# Tuning a minibinder against bacterial UbiX

The target was the bacterial flavin prenyltransferase UbiX.

Target sequence: MANYVIAISGASGAIYGVTLLEYLLKQKHRVYLVLSRSARVIIRGELGREWGHHFSETLEILNRTYAGHHLVYCDENDMSAPISSGSVPTQGMVVAPCSMKTLAGIAHGFSSNLIGRAADVTMKERRPLILIPRETPLHRVHLKNMLTVSEMGVTLLPAMPGFYNKPQSINDLVYFVVARALDLLGLKNELSPRWTVS

Starting minibinder: GFKEALELSNMFIDVIQNAKDLDDAEARFKKRFLDFLKKHYGDKAVKKYEDYSKEEIADTILDLTFGSPDALDDFEDEFFNN

The two are predicted to dock like this:
Amino acid sequence: MANYVIAISGASGAIYGVTLLEYLLKQKHRVYLVLSRSARVIIRGELGREWGHHFSETLEILNRTYAGHHLVYCDENDMSAPISSGSVPTQGMVVAPCSMKTLAGIAHGFSSNLIGRAADVTMKERRPLILIPRETPLHRVHLKNMLTVSEMGVTLLPAMPGFYNKPQSINDLVYFVVARALDLLGLKNELSPRWTVS
Amino acid sequence: GFKEALELSNMFIDVIQNAKDLDDAEARFKKRFLDFLKKHYGDKAVKKYEDYSKEEIADTILDLTFGSPDALDDFEDEFFNN
Repeated sequence: MANYVIAISGASGAIYGVTLLEYLLKQKHRVYLVLSRSARVIIRGELGREWGHHFSETLEILNRTYAGHHLVYCDENDMSAPISSGSVPTQGMVVAPCSMKTLAGIAHGFSSNLIGRAADVTMKERRPLILIPRETPLHRVHLKNMLTVSEMGVTLLPAMPGFYNKPQSINDLVYFVVARALDLLGLKNELSPRWTVS
Repeated sequence: GFKEALELSNMFIDVIQNAKDLDDAEARFKKRFLDFLKKHYGDKAVKKYEDYSKEEIADTILDLTFGSPDALDDFEDEFFNN
């Protein structure tokens, strides 16, 4: 059993974060989960899942939904949560999806919530930090922030451009992105074939 | 299609990991993107974009990689329907 941090922020692509979360829980790992406020709305709209409206309601729902698993759901406003400290061992952190607001905060050291704080801890401890950005519209300032986090040793993992009307391609796309995130965390997995690019 | 999406994503990763600064990233994007267009969409696509600035090419790549779910499909339709 290892410990992982999963953050789901307010961008499209909640399926990537939820699929990664559920895979790690099924593999009997401990997952520290943080949700941004808007993540619950996006999860409801994209996945049809009711995760509640407030921390205590979400906590009750997730403890019931993932009963028997090692899920630790953390309040985004709780700056004293276990993942705010480098002394709590983790194997890495994934922000999936990652809004460009969250990415900008990481790039510039603004730790105004637990997602940003846990990312800072992850970088300070030299643990893998993987961001799966999703945003529209995008422009040159966003590219500059992406270069900044990459220079800091953060891994940017694109969530593939959309063509979700191909049934096999939809499942392959999600599992491919999740498998790549697991590889970057150092987890061997058989979720998806590995494509060669050269 | 899926293969083109994968290659575009890997190009983005390679450029971001290896570029010295923003100007270098944009220059690398332009070179890599024109090669990608030639490979997958032919000389018509290259002709359209070869006179674009590196900044315009970078914006195009960002939209295709991180933007709307339909962005790549809409991009490809231009070269198959015209």

Nothing was measured: every structure and effect below came from a computational prediction.

## Helix 4 and its neighbours

The first candidate changed the binder's E to Q at position 26, L to F at position 62 and F to N at position 66. E26 had formed a salt bridge with target R140, L62 had rested against target L138, H139 and L143, and F66 had sat among target P133, L138, M146 and P158. The prediction was a large regression from the starting design, and the binder could not be placed reliably. Lost charge, crowding and lost hydrophobic surface were all possible causes.

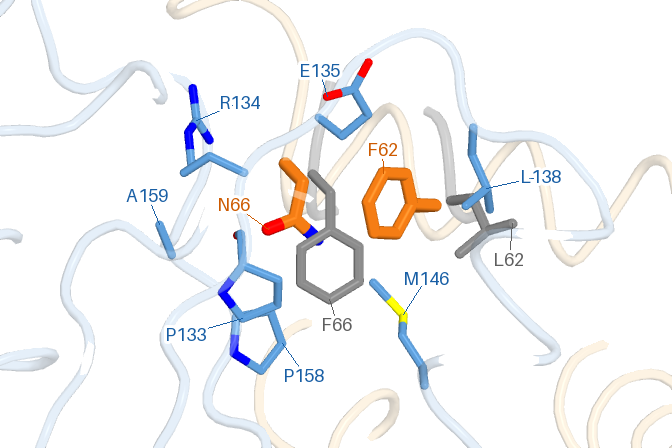
F to N at position 66 and L to F at position 62 near target P133, L138, M146 and P158, with old side chains gray, new ones orange and target residues blue. The close-ups each come from a single predicted structure, whose polar contacts are dashed; the text counts only contacts that most of the models share.

Next came E to K at position 55, A to L at position 58 and L to Y at position 64. E55 had leaned on target R140, while A58 and L64 had only grazed target L143 and P161, respectively. Swapped into the starting design, these severely impaired predicted binding. K55 still contacted R140 and L58 settled against L143, but binder D23 lost its salt bridge to R140. A positive charge beside that arginine may have outweighed the added packing.

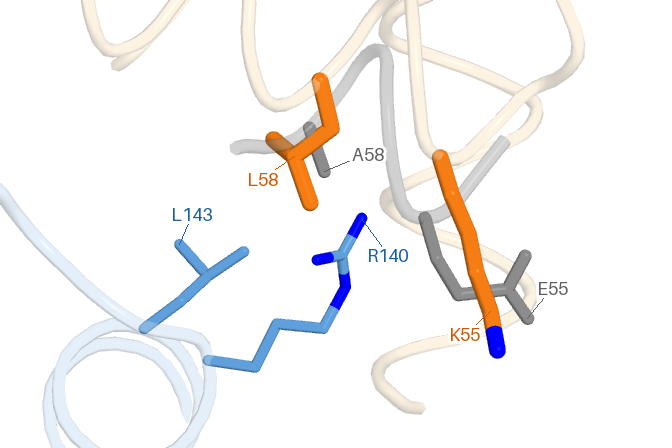
E to K at position 55 and A to L at position 58, with target R140 and L143.

Another candidate combined G to K at position 1, I to W at position 13 and F to V at position 66. G1 had brushed target F163, I13 had lain against target P158, and F66 had occupied the patch beside it. Predicted affinity was greatly diminished, with no dependable binding mode. Valine may have underfilled that patch, although the other substitutions could also have contributed.

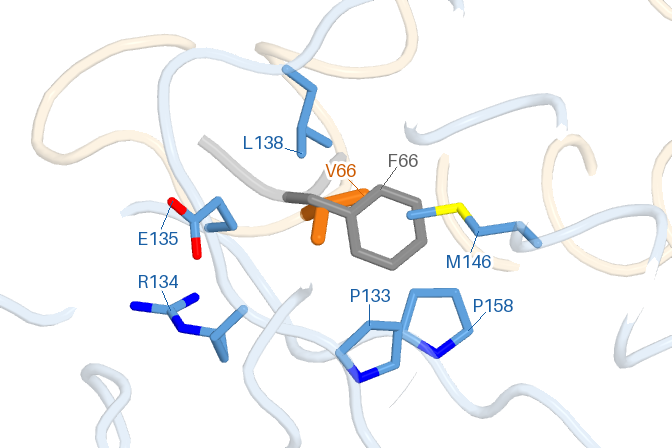
F to V at position 66, with target P133, L138, M146 and P158.

E to L at position 55 was then tried alone, replacing the glutamate against target R140. Modelled affinity fell steeply, and the complex became uncertain. E55 had shown no salt bridge, but its negative charge probably suited the arginine's surroundings in a way leucine could not.

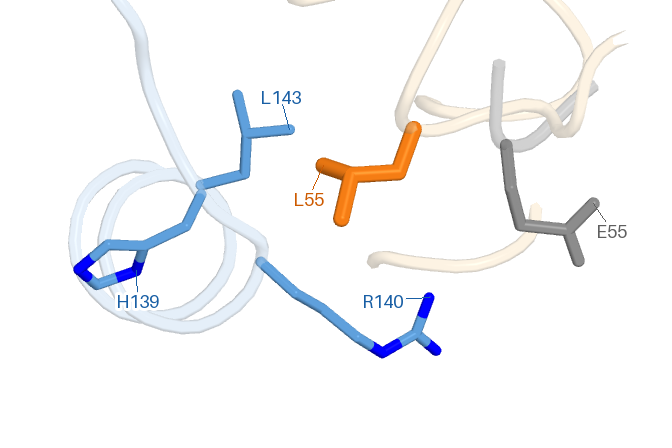
E to L at position 55, with target H139, R140 and L143.

The following candidate carried F to N at position 2, I to W at position 13 and T to M at position 65. F2 had nestled against target F163, L173 and W195, and both I13 and T65 had touched target P158. Together they made the binder bind worse in the prediction. W13 shifted to target T155 and L156 and M65 stayed on P158, but N2 made no lasting contact and binder D23 lost its salt bridge. Removing the ring from a hydrophobic cluster was one plausible cost.

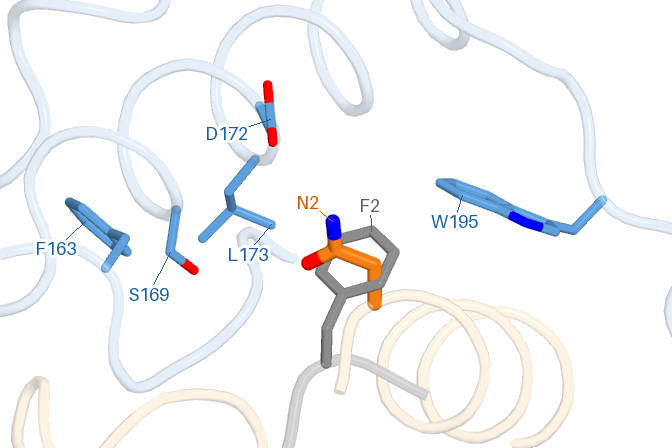
F to N at position 2, with target F163, L173 and W195.

D to E at position 59 lengthened a side chain that had only skimmed target H139 and R140. This was a predicted improvement on the starting design, and it became the best design so far. E59 now lay against H139, probably because the extra methylene gave it reach while keeping the charge. Nearby, binder L62 traded target H139 for M146, and binder F66 lost target L138.

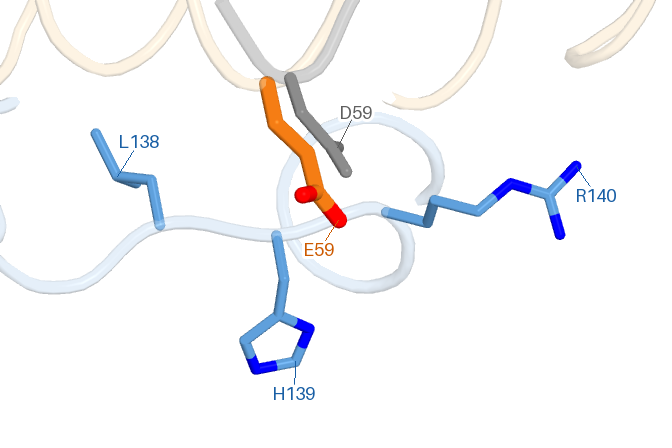
D to E at position 59, with target L138, H139 and R140.

## Helices 1 and 2 and the hydrophobic contacts

With E59 in place, L to G at position 22 removed a side chain that had spanned target R140, L143 and L147. The substitution badly impaired predicted binding, leaving no trustworthy docked structure. Glycine offered nothing to cover those target leucines, and it may also have loosened helix 2.

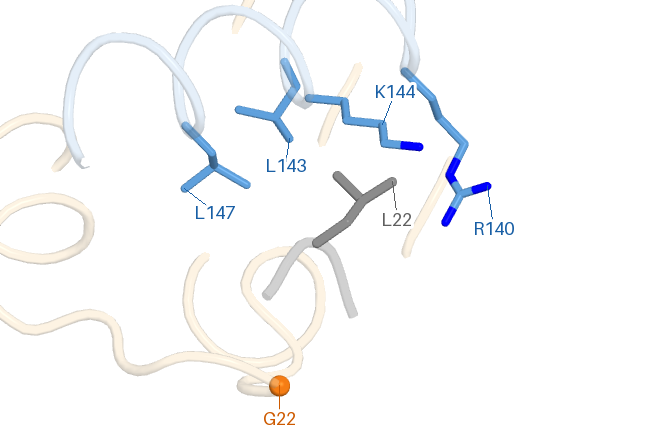
L to G at position 22, overlaid on the earlier design's pose, with target R140, L143, K144 and L147.

The next candidate had L to Y at position 6, A to D at position 25 and E to H at position 26. L6 had touched target F176 and W195, A25 had touched target L147, and E26 had paired with target R140. Expected affinity was far below that of the best design so far, and the binder found no convincing position. Extra bulk, a charge against leucine or the missing acid could each have been responsible.

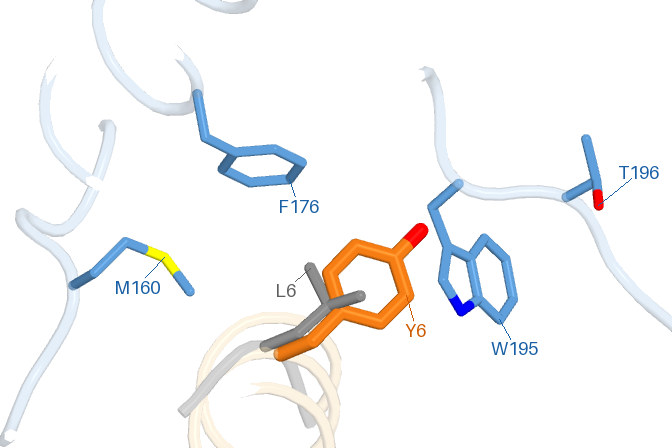
L to Y at position 6, overlaid on the earlier design's pose, with target M160, F176 and W195.

F to E at position 66 replaced the ring lying against target P133, M146 and P158, at a residue that also made a backbone hydrogen bond with target E135. Computed affinity dropped sharply. E66 kept that bond and touched P133, L138 and P158, but lost M146, while binder S9 and T65 came off P158 and binder E59 came off H139. A carboxylate was probably a poor occupant for this largely nonpolar site.

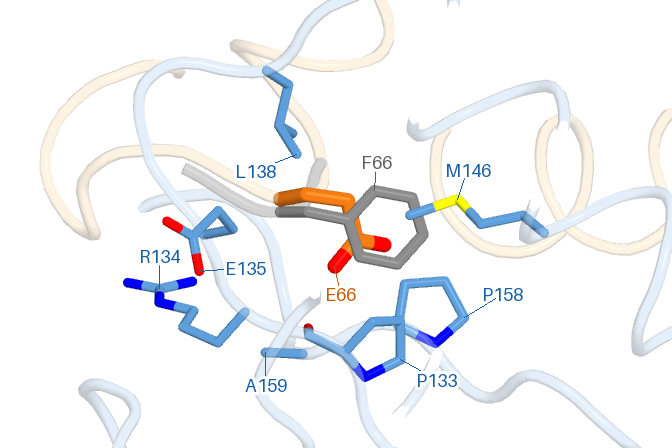
F to E at position 66, with target P133, E135, L138, M146 and P158.

Then came F to Q at position 12, A to T at position 58 and D to E at position 63. F12 had rested on target M146 and L156, while A58 and D63 had made marginal contact with target L143 and L138, respectively. The model had this candidate binding much worse. E63 gained a hydrogen bond to target T136 and T58 remained peripheral, but Q12 merely grazed target P158. The new bond apparently could not offset the lost aromatic packing, though neither effect was isolated.

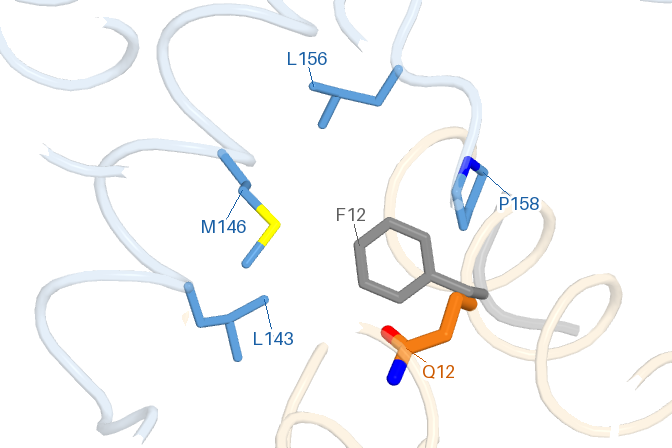
F to Q at position 12, with target L143, M146, L156 and P158.

A further candidate combined F to I at position 2, N to M at position 10 and L to R at position 22. F2 had contacted target M160, L173 and F176, N10 had brushed target R180, and L22 had covered target R140, L143 and L147. The result was a major predicted regression, without a credible complex. Arginine at position 22 was a likely contributor, since it would bring positive charge close to target R140 and K144.

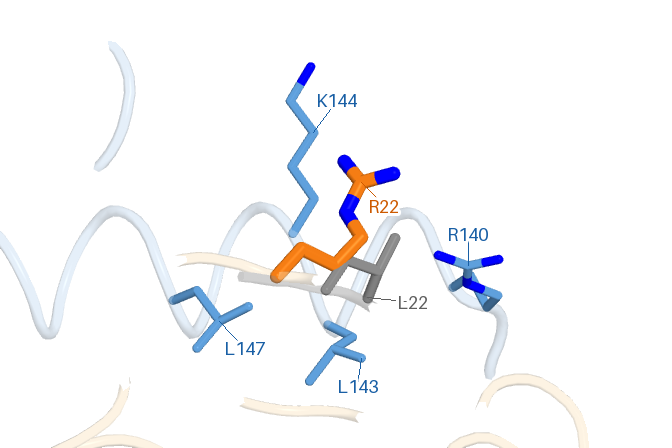
L to R at position 22, with target R140, L143, K144 and L147.

N to H at position 10, F to A at position 29 and L to F at position 72 were tried together. N10 had been at the fringe of target R180, F29 had touched target L143, and L72 had touched target P161. Swapped in, they boosted predicted binding, and this became the best design so far, with E59 retained. H10 reached target V197 and F72 lay on P161. A29 made no lasting contact, but binder F12 and I16 now met L143. Better packing at the edges and repacking around L143 may both have helped, so no single substitution could be credited.

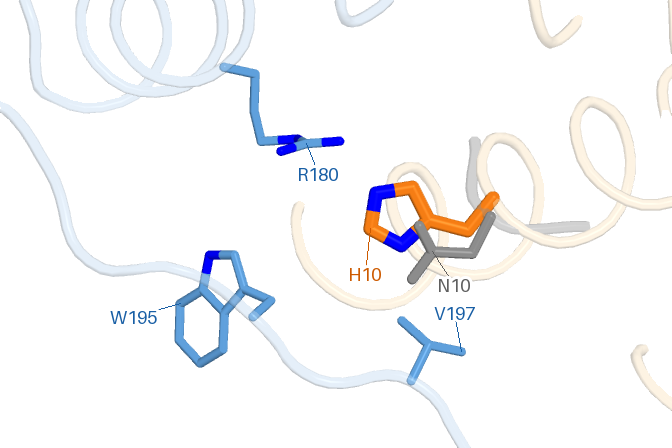
N to H at position 10, with target R180, W195 and V197.

## Helix 4 and the loop into helix 5

On that background came A to R at position 25, S to K at position 68 and P to N at position 69. A25 had touched target L147, and S68 had made a backbone hydrogen bond to target T136. P69 had lain against target Y164 and bonded backbone to backbone with target G162. Predicted affinity was heavily diminished, and the binder's placement was unresolved. Losing proline may have relaxed the loop, or arginine may have crowded L147.

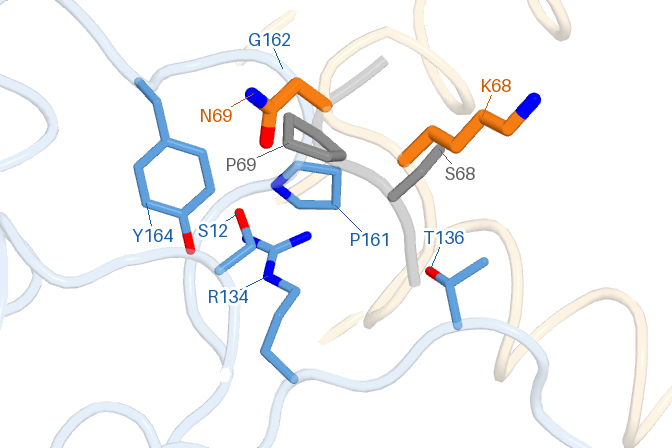
P to N at position 69 and S to K at position 68, overlaid on the earlier design's pose, with target T136, G162 and Y164.

L to A at position 62 shortened a residue that had reached target L138, H139, L143 and M146. Modelled affinity fell a long way. A62 kept only L138, binder E59 lost its hydrogen bond to the target R140 backbone, and binder T65 left target P158. Binder D63 and F66 picked up contacts with L138, but these apparently did not compensate for an underfilled pocket.

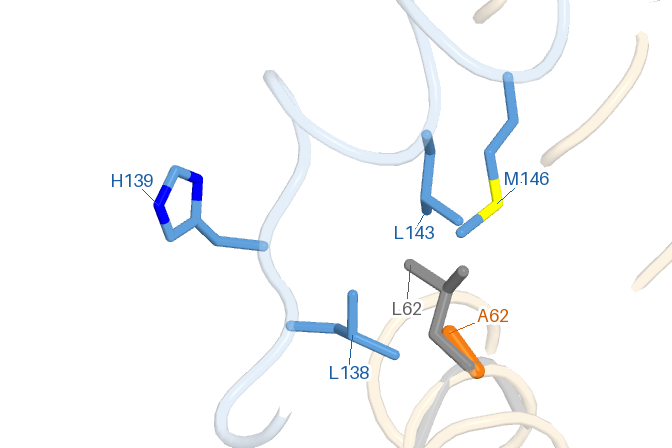
L to A at position 62, with target L138, H139, L143 and M146.

Another candidate brought together L to K at position 22, E to N at position 55 and L to Y at position 62. L22 had touched target R140, L143, K144 and L147, E55 had leaned on R140, and L62 had filled the pocket by target L138. These made the binder bind far worse in the model, which gave no reliable arrangement. The added positive charge and lost acid near R140 were plausible causes, as was tyrosine's bulk.

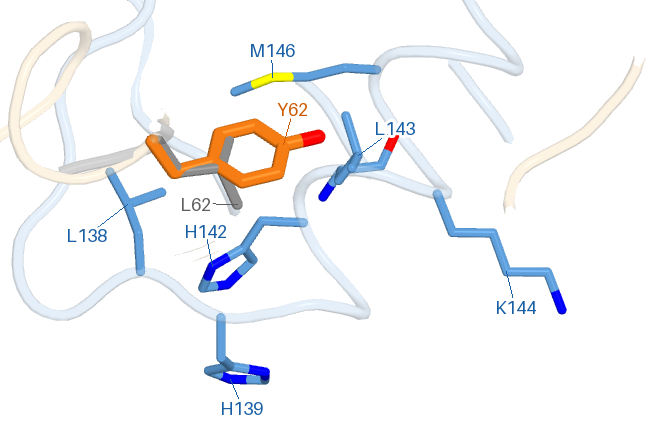
L to Y at position 62, overlaid on the earlier design's pose, with target L138, H139, L143 and M146.

F to I at position 66 put a branched aliphatic side chain where the ring had met target P133, M146 and P158. This was a predicted regression from the best design so far, though milder than with glutamate earlier. I66 held P133, M146 and the E135 backbone bond and gained L138, but lost P158. Binder H10 and L62 also lost target V197 and H139, respectively. Hydrophobicity probably helped, but the ring seemed to span the site better.

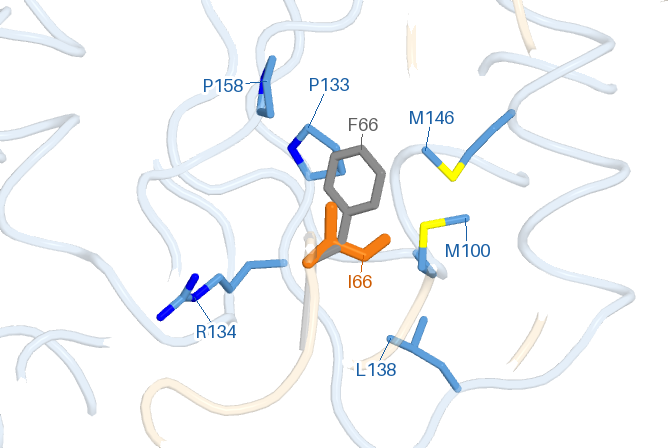
F to I at position 66, with target P133, L138, M146 and P158.

E to A at position 7, Q to L at position 17 and D to L at position 70 replaced residues that had only glanced off target V197, S150 and G162, respectively. Swapped in, they greatly impaired predicted binding, and no well-defined complex emerged. Such light contacts did not explain so large a loss.

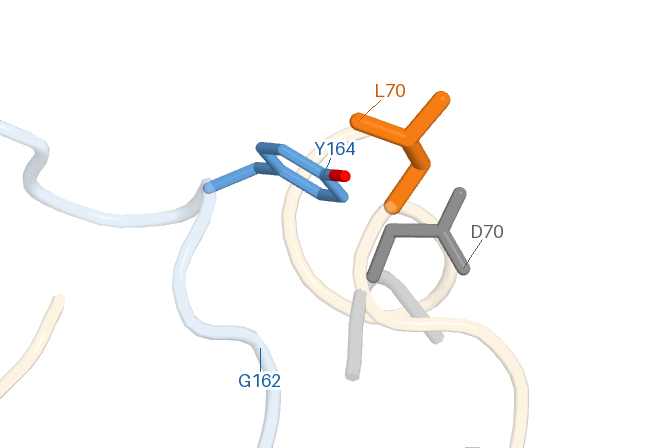
D to L at position 70, with target G162 and Y164.

## The whole interface

The best design overall carried D to E at position 59, N to H at position 10, F to A at position 29 and L to F at position 72. It was predicted to bind far better than the start, with a confidently modelled interface.

Final sequence: GFKEALELSHMFIDVIQNAKDLDDAEARAKKRFLDFLKKHYGDKAVKKYEDYSKEEIAETILDLTFGSPDAFDDFEDEFFNN

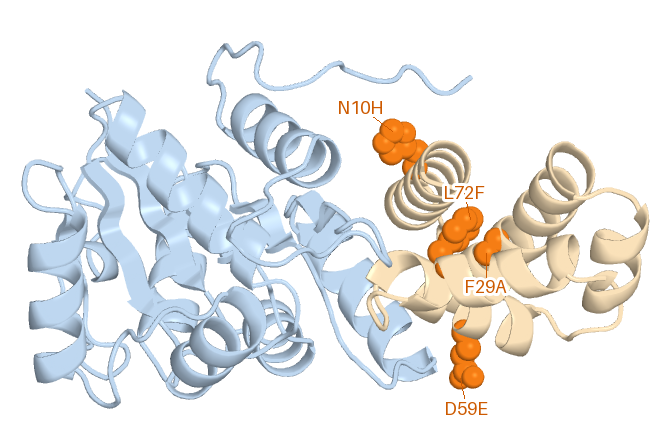
The whole final complex, with the target pale blue, the binder pale orange and side chains that differ from the start as orange spheres.

The predictions favored a hydrophobic centre on the binder: leucine at position 22 over target L143 and L147, leucine at position 62 between target L138 and M146, and phenylalanine at position 66 reaching from target P133 to P158. Around target R140 they favored acids, with binder D23 and E26 forming salt bridges, E55 alongside, and glutamate rather than aspartate at position 59. Substitutions made alone supported the choices at positions 22, 55, 59, 62 and 66.

The evidence elsewhere was less direct. It favored keeping binder F2 and L6 against target F176 and W195, F12, I13 and I16 along the central patch, a small A25, and the backbone hydrogen bonds of the loop through P69. H10, A29 and F72 were favored as a set.

The changes to avoid, as far as the predictions went, were shrinking the hydrophobic anchors or making them polar, removing acids near target R140, and probably placing positive charge beside it or a large aromatic at binder position 62.